Binder Edits Against a DUF6455 Family Protein

The surface this binder covers is mostly helical, with one stretch of loop, and mixes aromatic and aliphatic side chains with charged ones. It belongs to a DUF6455 family protein from Sulfitobacter sediminilitoris. The binder is an 83-residue miniprotein that lays its third helix across the site, flanked by contacts from its first and fourth. Every structure and effect described here is computed, with no laboratory measurement behind it.

Target sequence: MGPSMSEDWIRRFDERMALWRSMRSVTGAELAYGRHSKDVQEDIRKGIITCHECSATRACRLWLADAAQGTPPPFFCPNRERFIRLSEMASVH

Starting binder: MSVAESLFKIVQEIYKKKLSRKEIRKIVEERLPPDFVNWIEAKAVAELYKKMIKKLPPNSKKAKKLIKIADLIIEELEEELEK

The two are predicted to dock like this:
């Protein structure tokens, strides 16, 4: 892999990480600071990868532009069930 | 500096200097913020980096070495996440 490809890759990853973080914030799926179980670690890791590979990023950006804090994840989101699961865990703690 | 930018620079340094596993552990600890969420993100970034490299033309010796380096970084991050 060459340096110019790495710059494009870094930019793409940063854009997708921003969508992941915004969706997590809006849907209430931000977990407390600190350590979490292996199952939670895997959920977060898989969620990040899913957002990176997502083909619905335009719909995601449009949805986020209007979403109020605490809004459930949209049906088009490939992480929908994951955000629901994580938000339920966040509300208990 | 983003986690992706940090990871890429770490991989290039490991590749160019042929760093040992002990040296790799030190770089991961020094250049990634020491918190649980950032280490999960770094692990995900390393996995995505591997997927990207595997899409390059096959049989590249450099590509095989970069995949091995990414695997070593993932192993170090897994150890930190287990603590």
């Amino acid at each position: 892999m060459g340096p110019s490809m790495s710059e494009d890759w870094i930019r793409r990853f940063d854009e997708r990480m921003a969508l992941w973080r915004s969706m997590r914030s809006v849907t209430g799926a931000e977990l407390a600071y600190g350590r979490h179980s292996k199952d939670v670690q895997e959920d977060i890791r898989k969620g990040i990868i899913t957002c990176h590979e997502c083909s619905a990023t335009r719909a995601c950006r449009l949805w986020l532009a209007d979403a109020a804090q605490g809004t459930p994840p949209p049906f088009f989101c490939p992480n929908r069930e994951r955000f629901i699961r994580l938000s339920e865990m966040a509300s208990v703690h | 500096m983003s986690v992706a930018e940090s990871l890429f620079k770490i991989v290039q340094e490991i590749y160019k200097k042929k760093l040992s596993r002990k040296e790799i552990r030190k770089i991961v600890e020094e250049r990634l913020p020491p918190d649980f969420v950032n280490w999960i993100e770094a692990k995900a970034v390393a996995e995505l980096y591997k997927k990207m490299i595997k899409k390059l033309p096959p049989n590249s010796k450099k590509a095989k070495k970069l995949i091995k380096i990414a695997d070593l970084i993932i192993e170090e991050l897994e150890e930190e996440l287990e603590k």

Edits are always to the binder, and each candidate is made from the running best, initially the starting design.

1. By the model's reckoning, the I40N/L48H variant is a far weaker binder than the running best. Both positions lie in helix 3, where I40 rests on target Q41, I44 and R45, and L48 on target F13, I49 and H52. The candidate cannot be placed reliably. Polar side chains probably suit these largely nonpolar contacts poorly, though neither edit is tested alone.

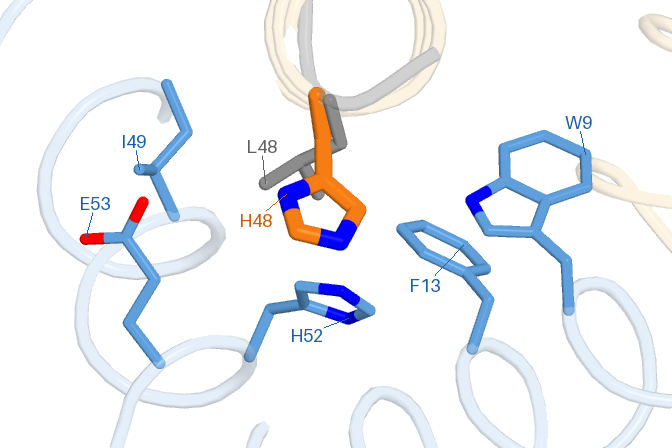
L48H laid onto the earlier design's pose near target W9, F13, I49 and H52, with the old side chain gray, the new one orange and target residues blue. Throughout, dashed lines are the polar contacts of just the one model drawn; the text goes by what most predictions agree on, which may be fewer bonds.

2. P34A/A44L sharply weakens predicted binding to the target. Loop residue P34 only grazes target Y33, while A44 in helix 3 sits against target I48. No dependable pose emerges. Leucine may be too large for the space alanine fills, or the loop may need proline's rigidity.

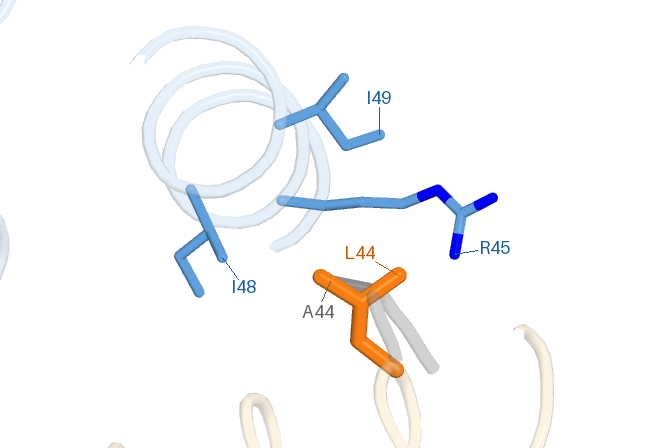
A44L beside target R45, I48 and I49.

3. Predicted affinity following L81S, with the running best as reference, is roughly maintained. In helix 4, serine gives up leucine's packing on target Q41 but keeps the backbone hydrogen bond to target R35. The leucine side chain therefore seems dispensable. The edit is not carried forward.

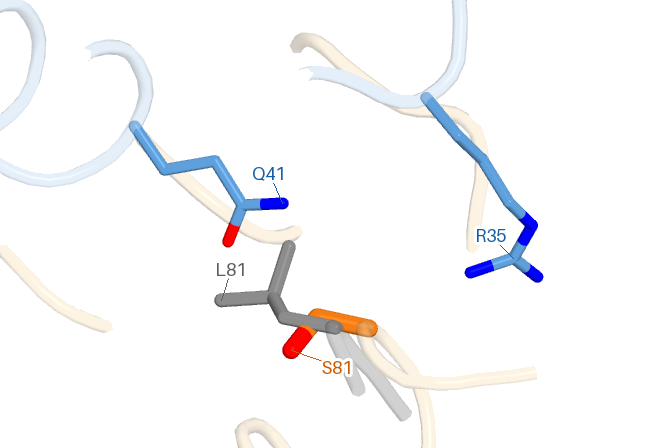
L81S with target R35 and Q41.

4. The next candidate is I40L/E41L. Predicted verdict: loss. Leucine at 40 still meets target I44 but no longer Q41 or R45. At neighboring position 41, leucine lies on target F13 and M17, losing glutamate's salt bridge to R21 and its contact with I48. Either change could be responsible.

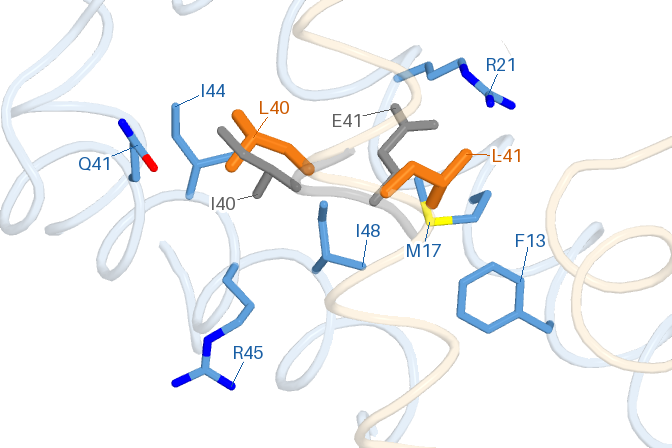
E41L and I40L among target F13, M17, R21, Q41, I44 and R45.

5. In silico, the I40V/K51I variant's affinity declines relative to the running best. Valine, like leucine before it, reaches only target I44, suggesting that isoleucine's particular shape fits here. Farther along helix 3, I51 makes no lasting contact where lysine paired with target E53, so the cost cannot be assigned to one edit.

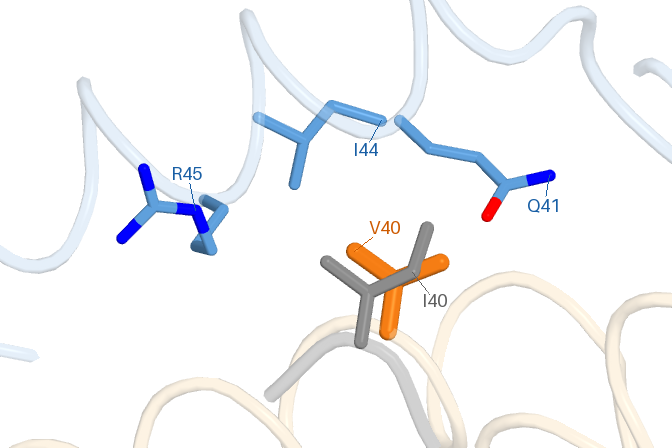
I40V facing target Q41, I44 and R45.

6. Introduced into the binder, E5Q/V37E gives a predicted affinity that is improved. Glutamine in helix 1 lies against target I10, just as glutamate did. In helix 3, V37 scarcely reached target R24, whereas E37 forms a salt bridge with it. That charge pair is the likeliest explanation, although the edits arrive together. Both are carried into the new running best.

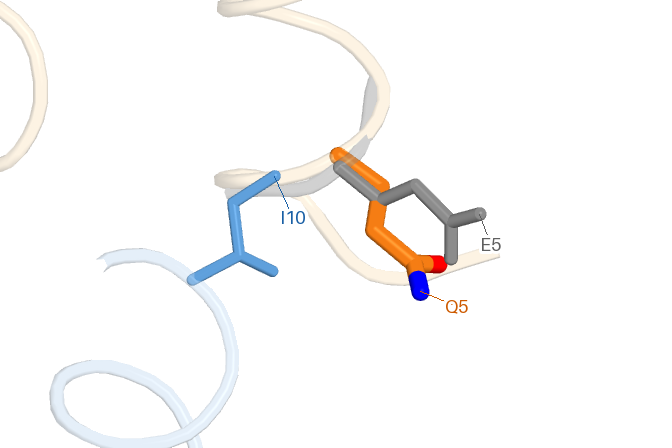
E5Q next to target I10.

7. By the model's reckoning, the L56I/E80D variant binds much more weakly than the running best. Isoleucine at loop position 56 settles onto target M1, which leucine only brushed. In helix 4, D80 lacks the backbone hydrogen bond that E80 made to target R35, and binder K43 loses its salt bridge to target E42. These changes do not clearly explain so large a drop.

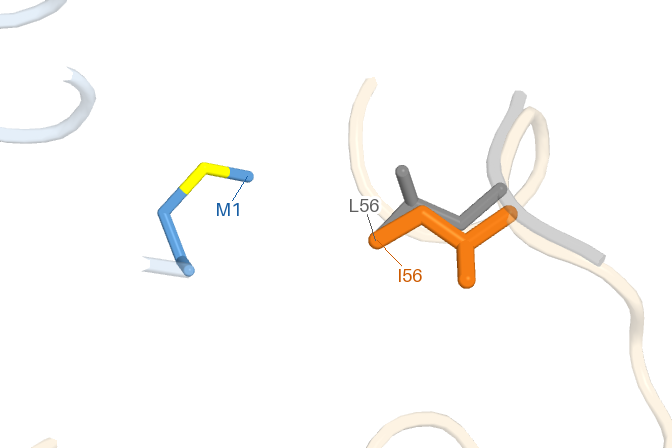
L56I near target M1.

8. E37V/E80K weakens modelled binding to the target. The restored valine touches target L31 instead of pairing with R24, K80 has no stable partner, and the binder shifts on the surface. This fits a useful role for E37, but a lysine near target R35 may also be unfavorable.

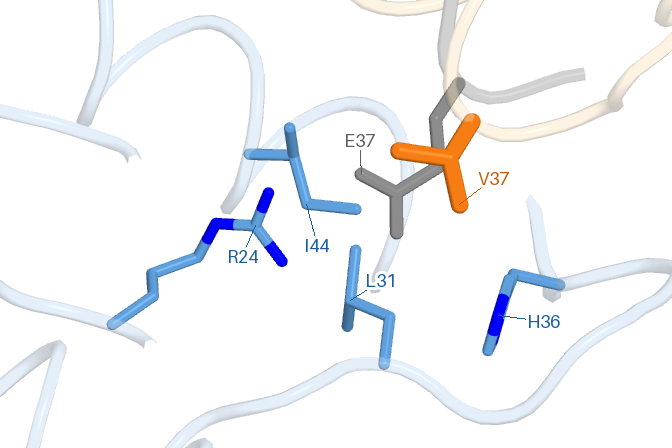
E37V with target R24, L31, H36 and I44.

9. Computed affinity following E41Q/L81F falls steeply from that of the running best. Glutamine keeps the packing on target F13 and M17 and turns the R21 salt bridge into a hydrogen bond. F81 loses the backbone bond to target R35 and hardly meets Q41, while binder K43 again parts from target E42. Since serine is tolerated at 81, the ring's bulk is a plausible culprit, though not isolated.

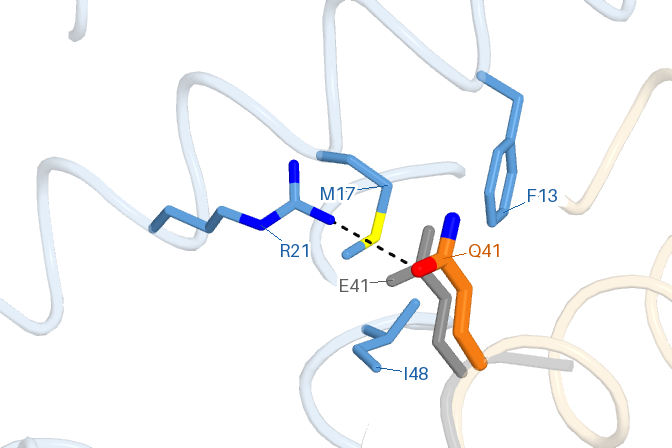
E41Q among target F13, M17, R21 and I48.

10. The next candidate is V45P/L48R. Predicted verdict: heavy loss. Both original side chains lie on target W9 and F13, and L48 also meets I49 and H52. The model finds no convincing pose. Proline tends to break a helix, and arginine brings charge into a hydrophobic patch, so either could disrupt binding.

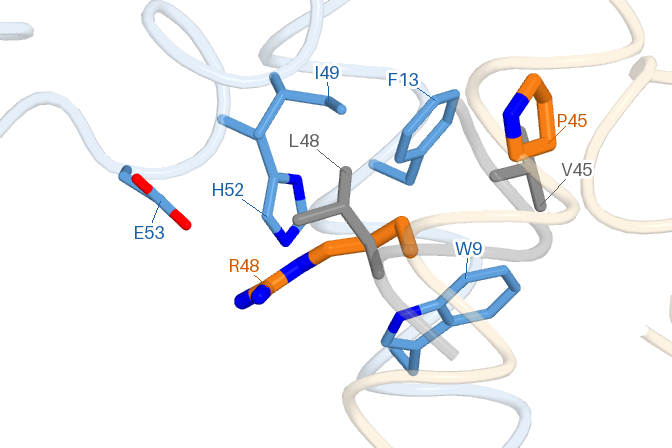
L48R and V45P against target W9, F13, I49 and H52.

11. In silico, the P57M variant's affinity is on par with the running best. Neither proline nor methionine at this loop position holds a contact with the target, which probably explains the indifference. Proline stays.

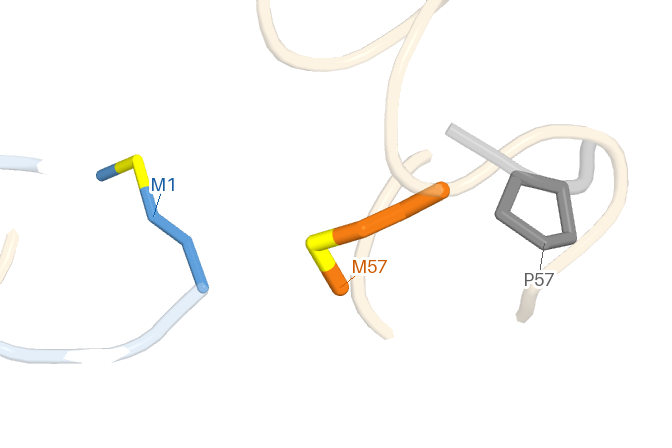
P57M shown with target M1.

12. Introduced into the binder, E82W gives a predicted affinity that is compromised. At the end of helix 4, glutamate forms a salt bridge with target K38. Tryptophan merely leans on that lysine, and binder L81 loses its backbone bond to target R35. This lone edit suggests that complementary charge serves better here than a large ring.

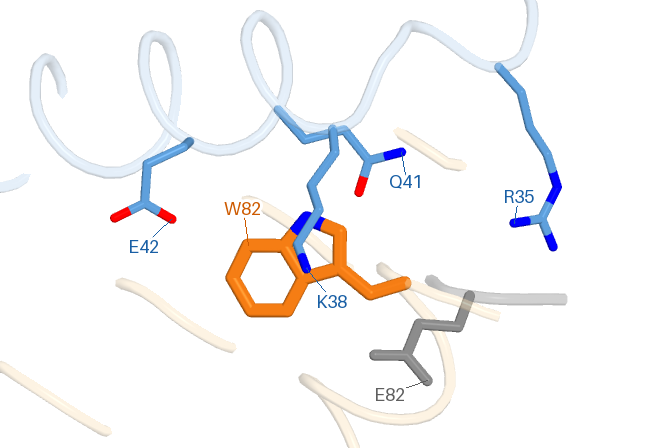
E82W near target R35, K38, Q41 and E42.

13. By the model's reckoning, the M52F/L81W variant is a much poorer binder than the running best. In helix 3, F52 keeps methionine's contact with target W9 but loses M1. W81 retains its backbone bond and spreads over target R35, H36 and Q41, yet the links from binder E80 to target R35 and binder K43 to target E42 disappear. Bulk at 81 may again disturb the fit, though F52 could share the blame.

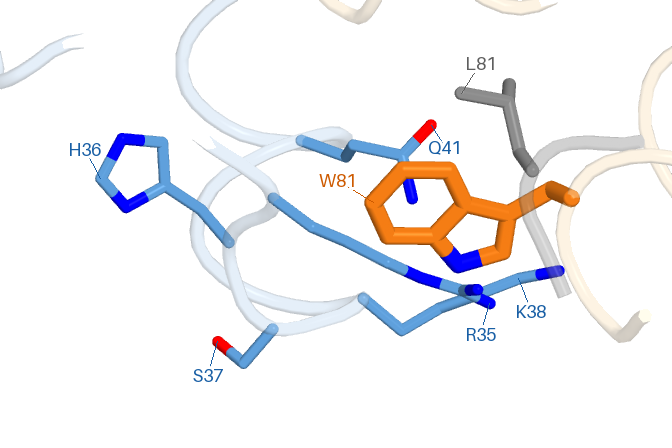
L81W beside target R35, H36, K38 and Q41.

14. E37D/E47Q weakens predicted binding to the target. Aspartate keeps the charge at 37 but is apparently too short to reach target R24. Q47, also in helix 3, replaces a salt bridge to target R45 with a hydrogen bond and slips off I49. Both edits remove a pairing with arginine, and their effects cannot be separated.

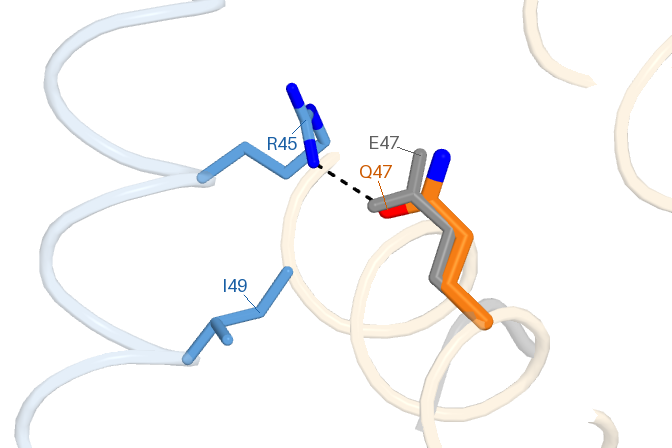
E47Q with target R45 and I49.

15. Modelled affinity following F36N, with the running best as reference, increases. Early in helix 3, phenylalanine lay across target G34, R35, H36 and Q41. Asparagine packs on R35 and hydrogen bonds to the backbone of H36, and binder E37 now also bonds to and rests on that histidine. The target's loop seems to prefer a small polar partner to a ring. Binder E80 loses its backbone bond to target R35, so that bond appears inessential. F36N joins the running best.

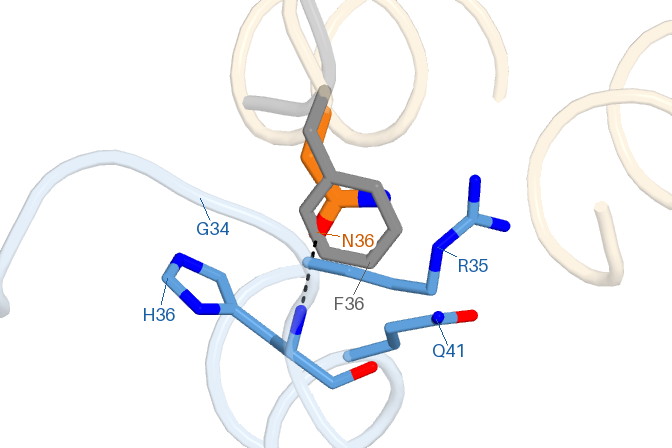
F36N alongside target G34, R35, H36 and Q41.

16. The next candidate is E41A/E80N. Predicted verdict: neutral. Alanine surrenders the salt bridge to target R21 and most of the packing on F13 and M17, but also removes a negative charge close to target D14, and these effects may cancel. E80 was by now only skimming target R35, and N80 holds no contact. Neither edit is kept.

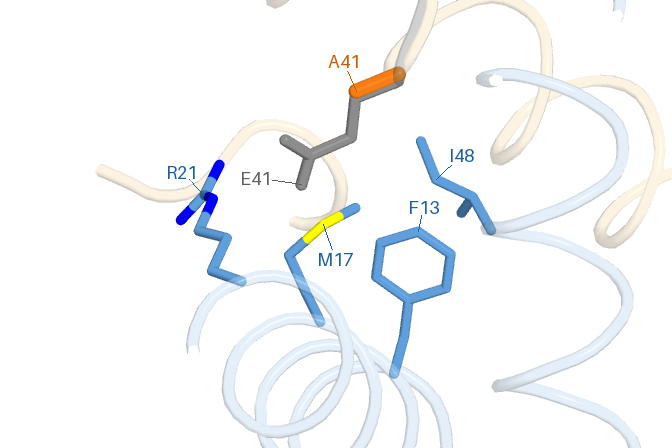
E41A facing target F13, M17, R21 and I48.

17. In silico, the S2T/V45G variant's affinity improves over the running best. Near the binder's N-terminus, threonine keeps serine's hydrogen bond to target D14 and adds packing against it. Glycine largely gives up valine's contact with target W9 and F13, while binder Y49 gains contact with W9 and binder M52 with target M5. Removing the side chain may let the helix settle differently, but T2 could equally supply the gain. Both edits are kept.

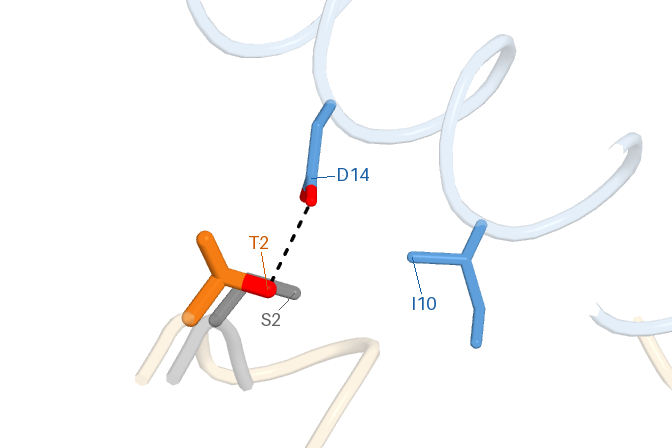
S2T near target I10 and D14.

The best design overall carries S2T/E5Q/F36N/V37E/V45G. It is predicted to bind far better than the start, with a confidently modelled interface.

Final binder: MTVAQSLFKIVQEIYKKKLSRKEIRKIVEERLPPDNENWIEAKAGAELYKKMIKKLPPNSKKAKKLIKIADLIIEELEEELEK

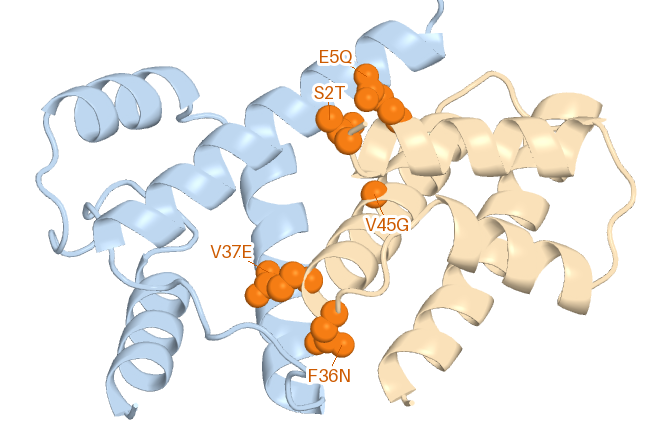
The final complex, with the target pale blue, the binder pale orange and side chains that differ from the start as orange spheres.

The predictions favor a close-fitting hydrophobic center on helix 3: binder I40 on target I44, A44 on target I48, L48 on target F13, I49 and H52, and Y49 and M52 on target W9. Helix 1 adds A4 and F8 against target I10. Position 45 can be as small as glycine. Support for individual central residues comes from paired edits and modelled contacts, so it is indirect.

Around this center, the predictions favor complementary charges with enough reach: binder E37, E47 and E82 for target R24, R45 and K38, and binder K43 and K51 for target E42 and E53. They also favor asparagine at 36 to bond with the backbone of target H36, and are compatible with a small hydroxyl side chain at 2 for target D14. Binder E41 pairs with target R21 but appears replaceable, and position 57 accepts methionine.

The candidates that fare poorly suggest avoiding polar or charged residues at 48, replacements for isoleucine at 40, bulk at 44, proline at 45, a shortened acid at 37, and aromatic rings at 81 or 82. At 36, too, the predictions prefer a well-placed hydrogen bond to broad aromatic contact.